User: What is the starting design, and how does it sit on its target?

Target: MLHLNDNKISDEGAKALANGKLTSFTSLNLGKNNISDEGVKELSKLTNLTSLNLSNNNIGDEGVKELSKLTNLTSLNLSFSCIFP

Starting antibody Fv: VH: DVQLQESGPSLVKPSQTLSLTCSVTGDPDSGEYWSWIRKFPGNRLEYMGYVDDSGSAYYNPSLKSRISITRDTSKNQYYLDLNSVTTEDTATYYCANFDLDYWGQGTLVTVSA VL: DIVLTQSPATLSVTPGNSVSLSCRASQSVLIFLHWYQQKSHESPRLLIKYERIRESGIPSRFSGSGSGTDFTLSINSVETEDFGMYFCQQNYHRNFTFGGGTKLEIK

A model of the two together, with the target as the first chain:
């Protein structure tokens, strides 16, 4: 588990993670950051993820749709991250 | 682990206010929201609403003229008041967290003259 | 409100057999569809969240599938402790709603 929760990580930070040499991790905690739909789109490139925590971010419908690309997920936390009209 | 327990009267007369307390133990997250749900005879579940970490509440529109959900975070206690009850408010009442992944045991409240 | 329609209302099964329970939403809820079990005299127990993610401690014989409007809970090789009520629930809108339930009973 890579713990990066509560670190003010932005969409640019999410992009750096997705494109960086840390792609061998299958478990990622990004709770309590500043990630939006664009960051989730970048993270969806990490198709080996089995566990992803995106709690307490700012994710809308388009970001949630991008998460469908993560077909290997067995654990997902979106608590307090999605805007519900 | 977090534990929730509902407490309050089991019998309430029509037109009165139903008042319940949810007590939370086991070191709950201070940023958590707390929900009330009820189950009618016949197994129908109804979400009643929540109170957020600031003390603001959301109410099911079907109840919002009669319902109040409040919190005392210093006591880890969360409260439901339902005004002007009728026999149709007879149900088992549950408290739960926001994501509804941990629930109290439930308390049956009967509304009867 | 988002209406969740569960079918069948009652499902009779001999232990060891497999079953599928259906939940249909009146509009898309994306992946925000969750499954609960409730046995007599117990509180609801979360089984599956986000349509397919099994909650910790839930046996692997439970699985969820579907997305958008059509969702299925599958129980492979039903055991005697599995009998009871099953509810789907959506939290796509903050006025959360539940399906009417499926009663799983011994045949």
């Amino acid at each position: 588990m890579l713990h990066l929760n509560d670190n003010k990580i932005s969409d640019e930070g999410a992009k750096a993670l997705a494109n960086g040499k840390l792609t061998s991790f299958t478990s990622l905690n990004l709770g309590k950051n500043n990630i939006s739909d664009e960051g989730v789109k970048e993270l969806s490139k990490l198709t080996n993820l089995t566990s992803l925590n995106l709690s307490n971010n700012n994710i809308g419908d388009e970001g949630v749709k991008e998460l469908s690309k993560l077909t290997n997920l067995t654990s997902l936390n979106l608590s307090f991250s999605c805007i519900f009209p | 682990d977090v534990q929730l327990q509902e407490s309050g009267p089991s019998l309430v007369k029509p037109s009165q206010t139903l008042s319940l307390t949810c007590s939370v133990t086991g070191d709950p997250d201070s940023g958590e929201y707390w929900s009330w749900i009820r189950k009618f005879p016949g197994n129908r579940l109804e979400y009643m609403g929540y109170v957020d970490d600031s003390g603001s509440a959301y109410y099911n529109p079907s109840l919002k003229s009669r319902i109040s959900i409040t919190r005392d975070t210093s006591k880890n206690q969360y409260y439901l008041d339902l005004n002007s009850v009728t026999t149709e408010d007879t149900a088992t009442y549950y408290c739960a967290n926001f994501d509804l992944d941990y629930w109290g045991q439930g308390t049956l409240v009967t509304v009867s003259a | 409100d988002i209406v969740l329609t569960q079918s069948p209302a009652t499902l009779s099964v001999t232990p060891g057999n497999s079953v599928s329970l259906s939940c249909r939403a009146s509009q898309s809820v994306l992946i925000f569809l969750h499954w609960y079990q409730q046995k007599s005299h117990e509180s609801p127990r979360l089984l599956i969240k986000y349509e397919r993610i099994r909650e910790s401690g839930i046996p692997s014989r439970f699985s969820g599938s579907g997305s958008g409007t059509d969702f299925t809970l599958s129980i492979n090789s039903v055991e005697t402790e599995d009998f009871g009520m099953y509810f789907c629930q959506q939290n796509y809108h903050r006025n959360f709603t539940f399906g009417g339930g499926t009663k799983l009973e011994i045949k």

Reply: The target is a leucine-rich repeat domain-containing protein from an unclassified Wolbachia, possibly just one domain of it. All structures and changes in binding here are computed, not measured. Numbering is sequential along each chain; H: and L: mark the binder's heavy and light chains, and target residues have no prefix.

In CDR-L1, L:Leu30 lies against Asp61, Val64 and Lys65 on a target helix. L:Ile31 also meets Val64, while L:Phe32 reaches Val64, Leu78, Cys82 and Phe84. In CDR-L2, L:Tyr50 covers Leu76 and Leu78 and hydrogen-bonds to the Leu78 backbone, L:Arg52 bonds to the Leu70 backbone, and L:Ile53 rests along Leu73, Thr74 and Ser75. From CDR-L3, L:Tyr92 leans on Asp61 and hydrogen-bonds to it. H:Tyr33 and H:Phe98 contact Phe80, and H:Asp99 hydrogen-bonds to Ser79.

User: What does H:E32Q do?

Reply: It is predicted to be advantageous, and this variant becomes the current lead. Glutamate and glutamine at this CDR-H1 position both only graze Phe80, so the contacts don't explain the gain. Removing a negative charge may help.

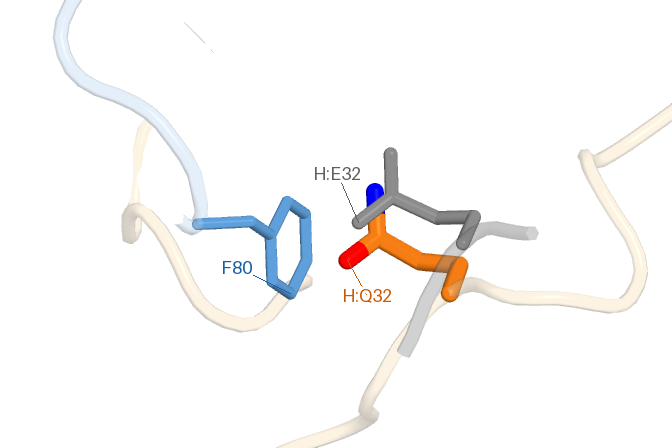
H:E32Q near Phe80, with the old side chain gray, the new one orange and target residues blue. Dashes in these pictures mark polar contacts in a single prediction; some don't hold up in repeat predictions, and the text doesn't count them.

User: How about L:L30F?

Reply: Predicted affinity falls sharply. Leucine fits against Asp61, Val64 and Lys65, whereas the phenylalanine variant cannot be placed reliably on the target. A rigid ring may be too bulky for this helix surface.

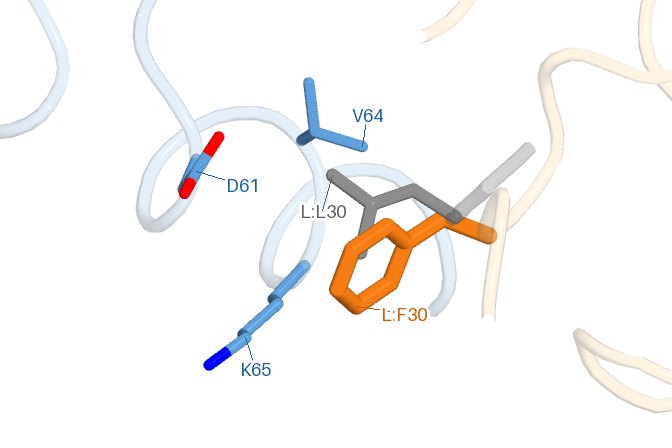
L:L30F beside Asp61, Val64 and Lys65.

User: And L:L30I?

Reply: This variant is also predicted to bind far more weakly, and its pose is uncertain. Isoleucine matches leucine in size and hydrophobicity but branches closer to the backbone. Together, the two substitutions suggest that the helix calls for leucine's particular shape.

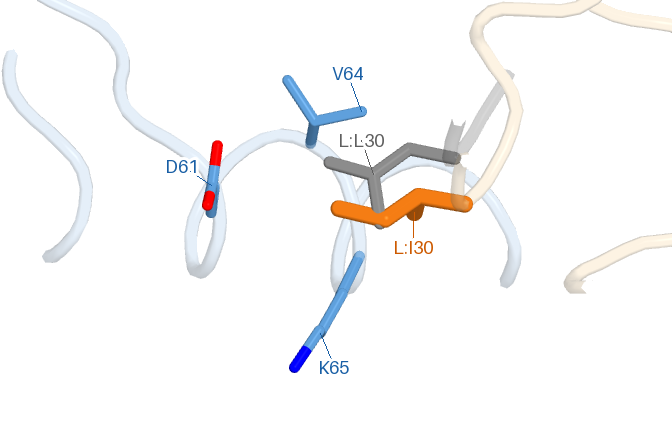
L:L30I with Asp61, Val64 and Lys65.

User: What happens with L:Y92L?

Reply: It is predicted to be severely damaging. No dependable pose emerges, but leucine has no side-chain group to replace tyrosine's hydrogen bond to Asp61. That probably leaves the carboxylate short of a polar partner.

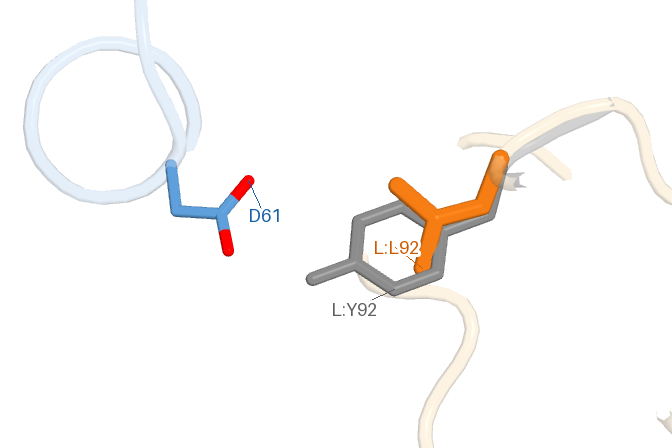
L:Y92L near Asp61, with the variant laid onto the earlier design's pose.

User: How does H:F98L fare?

Reply: It is predicted to be tolerated, with no clear gain, so it is not kept. In the current lead, this CDR-H3 phenylalanine contacts both Phe80 and Phe84. Leucine retains only Phe80, which suggests that a smaller hydrophobic group suffices.

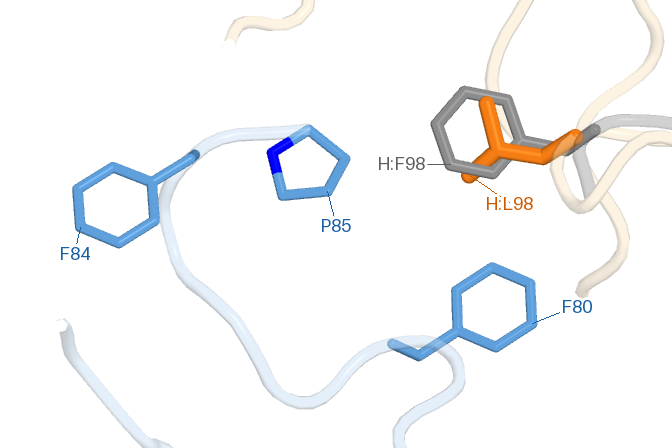
H:F98L beside Phe80, Phe84 and Pro85.

User: What about L:Y50M?

Reply: Predicted affinity falls steeply. Tyrosine combines a ring against Leu76 and Leu78 with a hydrogen bond to the Leu78 backbone. Flexible methionine has neither ring nor hydroxyl, a plausible cause, though the variant's placement is too uncertain to confirm it.

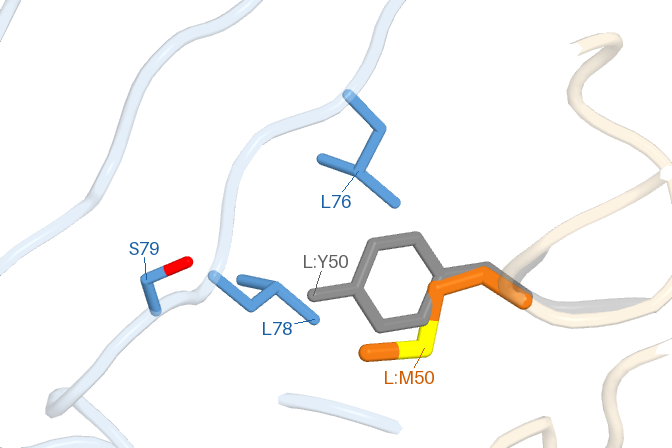
L:Y50M near Leu76, Leu78 and Ser79, with the variant laid onto the earlier design's pose.

User: What is the effect of L:F32L?

Reply: The variant is predicted to bind more tightly and becomes the current lead, carrying H:E32Q with it. Just before this substitution, phenylalanine presses against Val64 and Cys82. Leucine only brushes those residues and Leu78, and L:Ile53 loses a contact with Leu76. Lighter contact does not explain a gain, although a smaller hydrophobic side chain might fit with less strain.

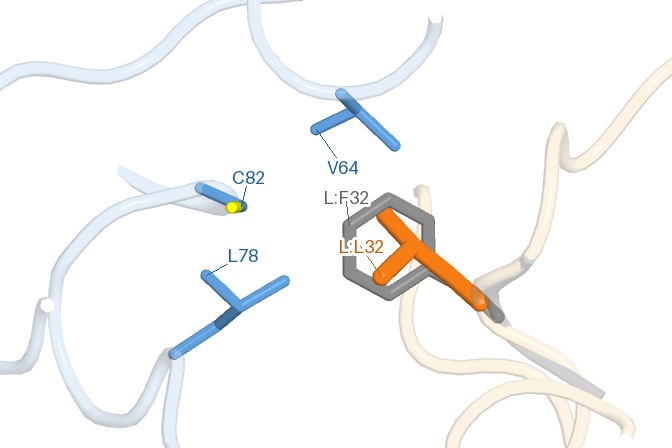
L:F32L among Val64, Leu78 and Cys82.

User: How does L:Y92K compare?

Reply: Predicted affinity is essentially unchanged, so tyrosine stays. Lysine trades the hydrogen bond and ring contact for a salt bridge with Asp61, and L:Leu32 settles against Val64. Given the leucine result at position 92, a polar partner for Asp61 seems to matter more than a ring.

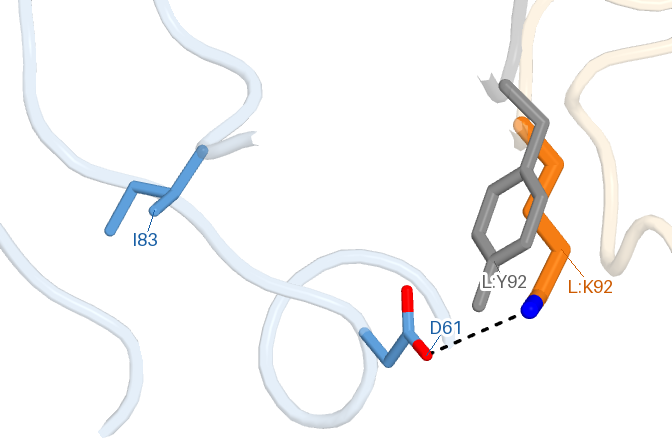
L:Y92K with Asp61 and Ile83.

User: And H:Y50V, on the heavy chain?

Reply: That is predicted to be tolerated, and the current lead stands. Neither tyrosine nor valine at this CDR-H2 position makes lasting contact with the target, so there is probably little to lose.

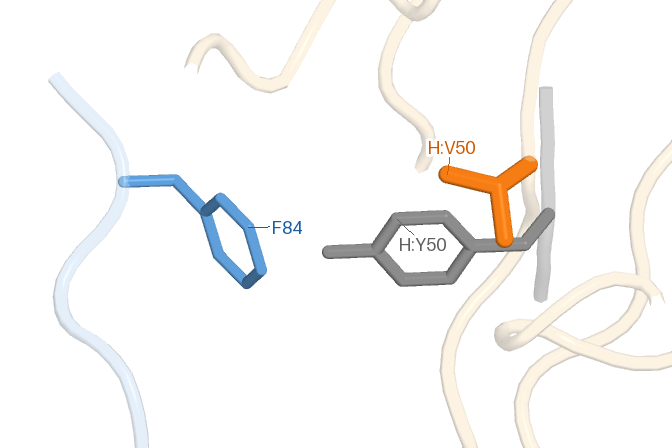
H:Y50V shown with Phe84.

User: What does H:Y33A do?

Reply: The variant is predicted to bind about as well, and it is not adopted. Alanine still contacts Phe80, as tyrosine does, suggesting that the ring itself adds little.

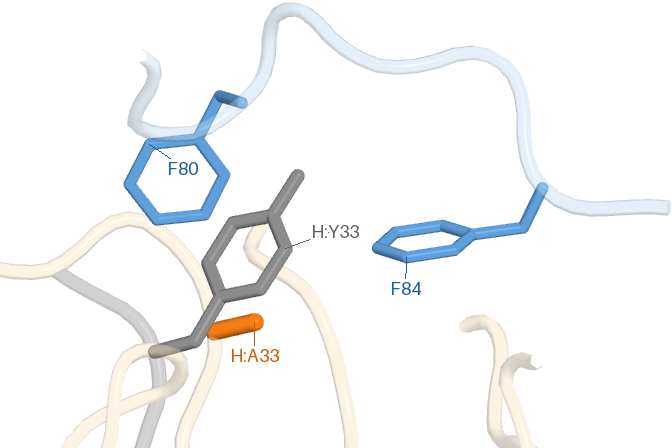
H:Y33A beside Phe80 and Phe84.

User: What about L:L32D?

Reply: It is predicted to be highly damaging. Leucine's light contacts with Val64, Leu78 and Cys82 give way to no persistent contact, and L:Tyr50 loses its hydrogen bond to the Leu78 backbone. A carboxylate likely suits this nonpolar patch poorly and unsettles its neighbor.

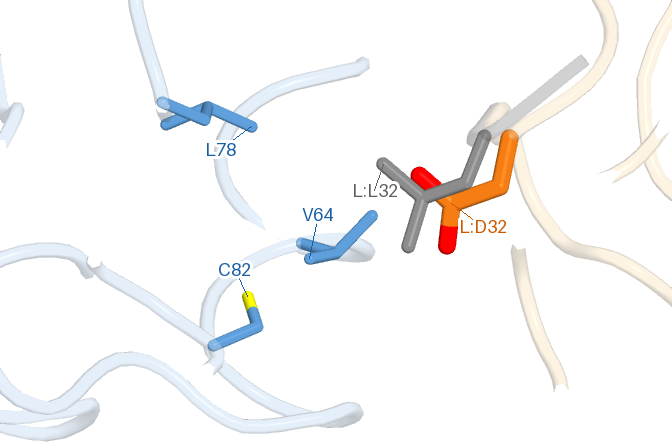
L:L32D with Val64, Leu78 and Cys82.

User: How does L:Y50D turn out?

Reply: Much weaker binding is predicted. Aspartate only skims Leu76 and Leu78 and lacks tyrosine's backbone hydrogen bond. L:Ile53 regains contact with Leu76, apparently without compensating. As with methionine, both ring and hydroxyl are gone, so their separate contributions remain unclear.

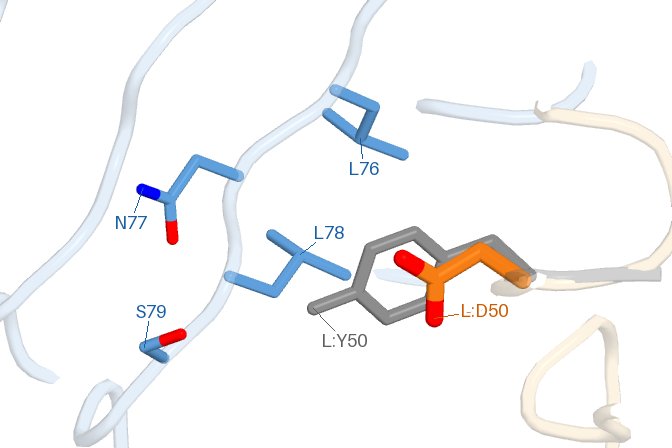
L:Y50D alongside Leu76, Asn77, Leu78 and Ser79.

User: What happens with L:I31Y?

Reply: Predicted affinity falls a long way. Tyrosine keeps isoleucine's contact with Val64 and adds a hydrogen bond to that residue's backbone. However, L:Arg52 loses its bond to the Leu70 backbone, and L:Ile53 lets go of Leu73. The larger side chain may push CDR-L2 out of position, costing more than the new bond provides.

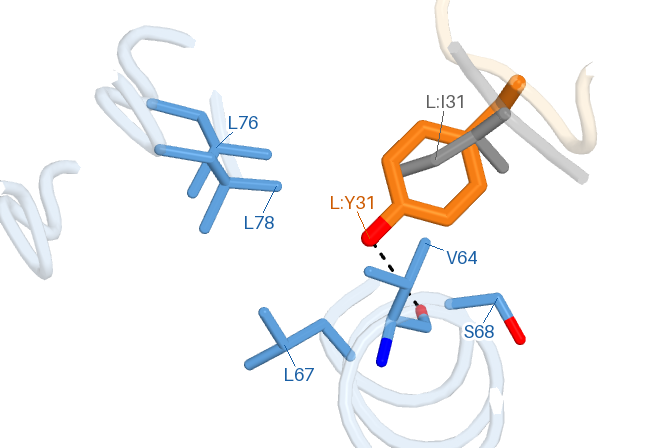
L:I31Y among Val64, Leu67, Ser68, Leu76 and Leu78.

User: And L:I53P?

Reply: This variant is predicted to bind much more weakly. Isoleucine spans Leu73, Thr74 and Ser75, where a target loop enters a strand, but proline just grazes Thr74. The bond from L:Arg52 to Leu70 also disappears, while H:Asp99 gains close contact with Ser79. Proline's short reach and constrained backbone could both disturb CDR-L2.

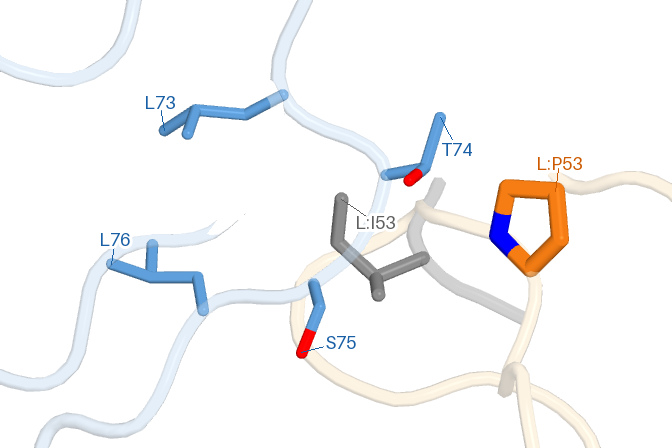
L:I53P beside Leu73, Thr74, Ser75 and Leu76.

User: What does L:F96L change?

Reply: Predicted affinity holds about level, so phenylalanine remains. This CDR-L3 position has no consistent target contact with either side chain, which fits the neutral result.

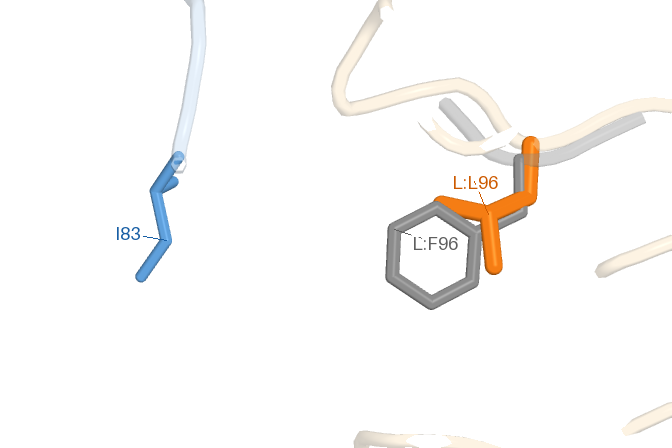
L:F96L shown with Ile83.

User: How about H:Y33H?

Reply: It is predicted to be tolerated, but does not displace the current lead. Histidine contacts Phe80 just as tyrosine and alanine do, so this position appears flexible about size and polarity.

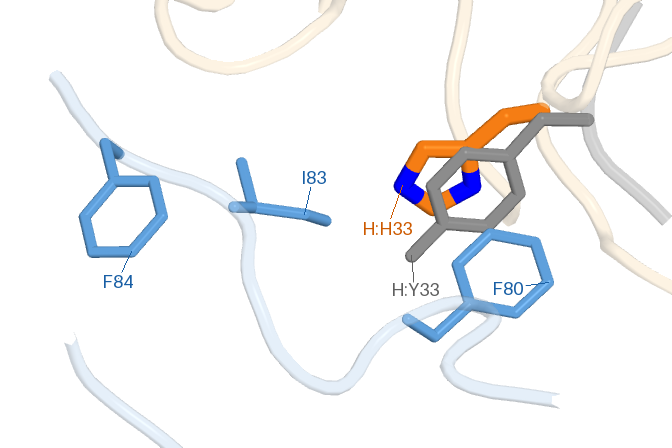
H:Y33H near Phe80, Ile83 and Phe84.

User: And H:Y50L?

Reply: No appreciable change in binding is predicted, and the substitution is not kept. Like tyrosine and valine, leucine here forms no stable contact with the target.

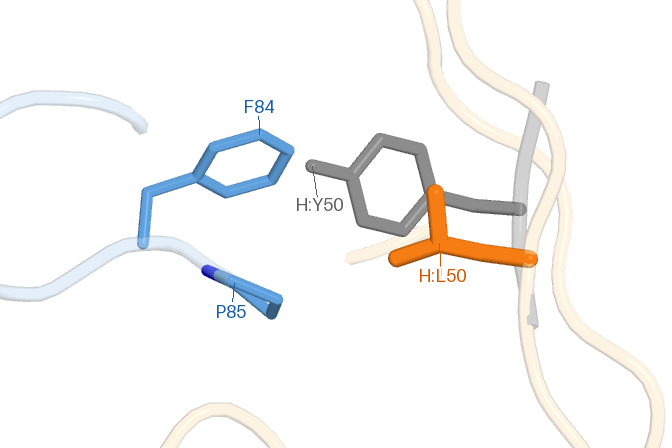
H:Y50L shown with Phe84 and Pro85.

User: Which design comes out best overall?

Reply: The one combining H:E32Q and L:F32L, which is predicted to bind far more tightly than the start. Its modelled interface is moderately confident. Most starting contacts persist, while H:Phe98 also reaches Ile83 and Phe84, and L:Arg52 also bonds to the Leu73 backbone.

Final sequence: VH: DVQLQESGPSLVKPSQTLSLTCSVTGDPDSGQYWSWIRKFPGNRLEYMGYVDDSGSAYYNPSLKSRISITRDTSKNQYYLDLNSVTTEDTATYYCANFDLDYWGQGTLVTVSA VL: DIVLTQSPATLSVTPGNSVSLSCRASQSVLILLHWYQQKSHESPRLLIKYERIRESGIPSRFSGSGSGTDFTLSINSVETEDFGMYFCQQNYHRNFTFGGGTKLEIK

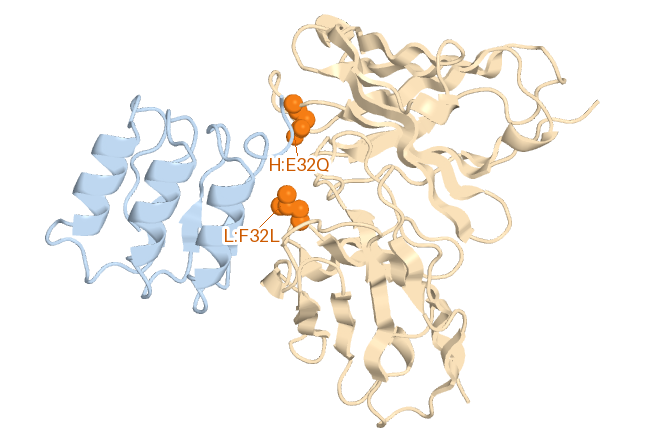
The whole final complex, with the target pale blue, the binder pale orange and side chains that differ from the start as orange spheres.

User: So what does this target want from a binder?

Reply: The predictions favor a closely fitted light chain. Against the helix around Val64, they prefer leucine at L:30, a compact hydrophobic residue such as isoleucine at L:31, and leucine at L:32. They favor tyrosine at L:50 for Leu76 and Leu78, isoleucine at L:53 along Leu73 to Ser75, and a polar partner for Asp61 at L:92, either tyrosine or lysine. L:Arg52 and H:Asp99 supply hydrogen bonds, but neither is varied, so their importance is untested.

The heavy chain looks more forgiving around Phe80: H:33 accepts alanine or histidine, H:98 accepts leucine, and glutamine is preferred to glutamate at H:32. The substitutions at H:50 and L:96 make little predicted difference.

The predictions argue against aromatic bulk at L:30 or L:31, branching near the backbone at L:30, aspartate at L:32, replacing L:Tyr50 with methionine or aspartate, proline at L:53, and a purely nonpolar side chain facing Asp61 from L:92.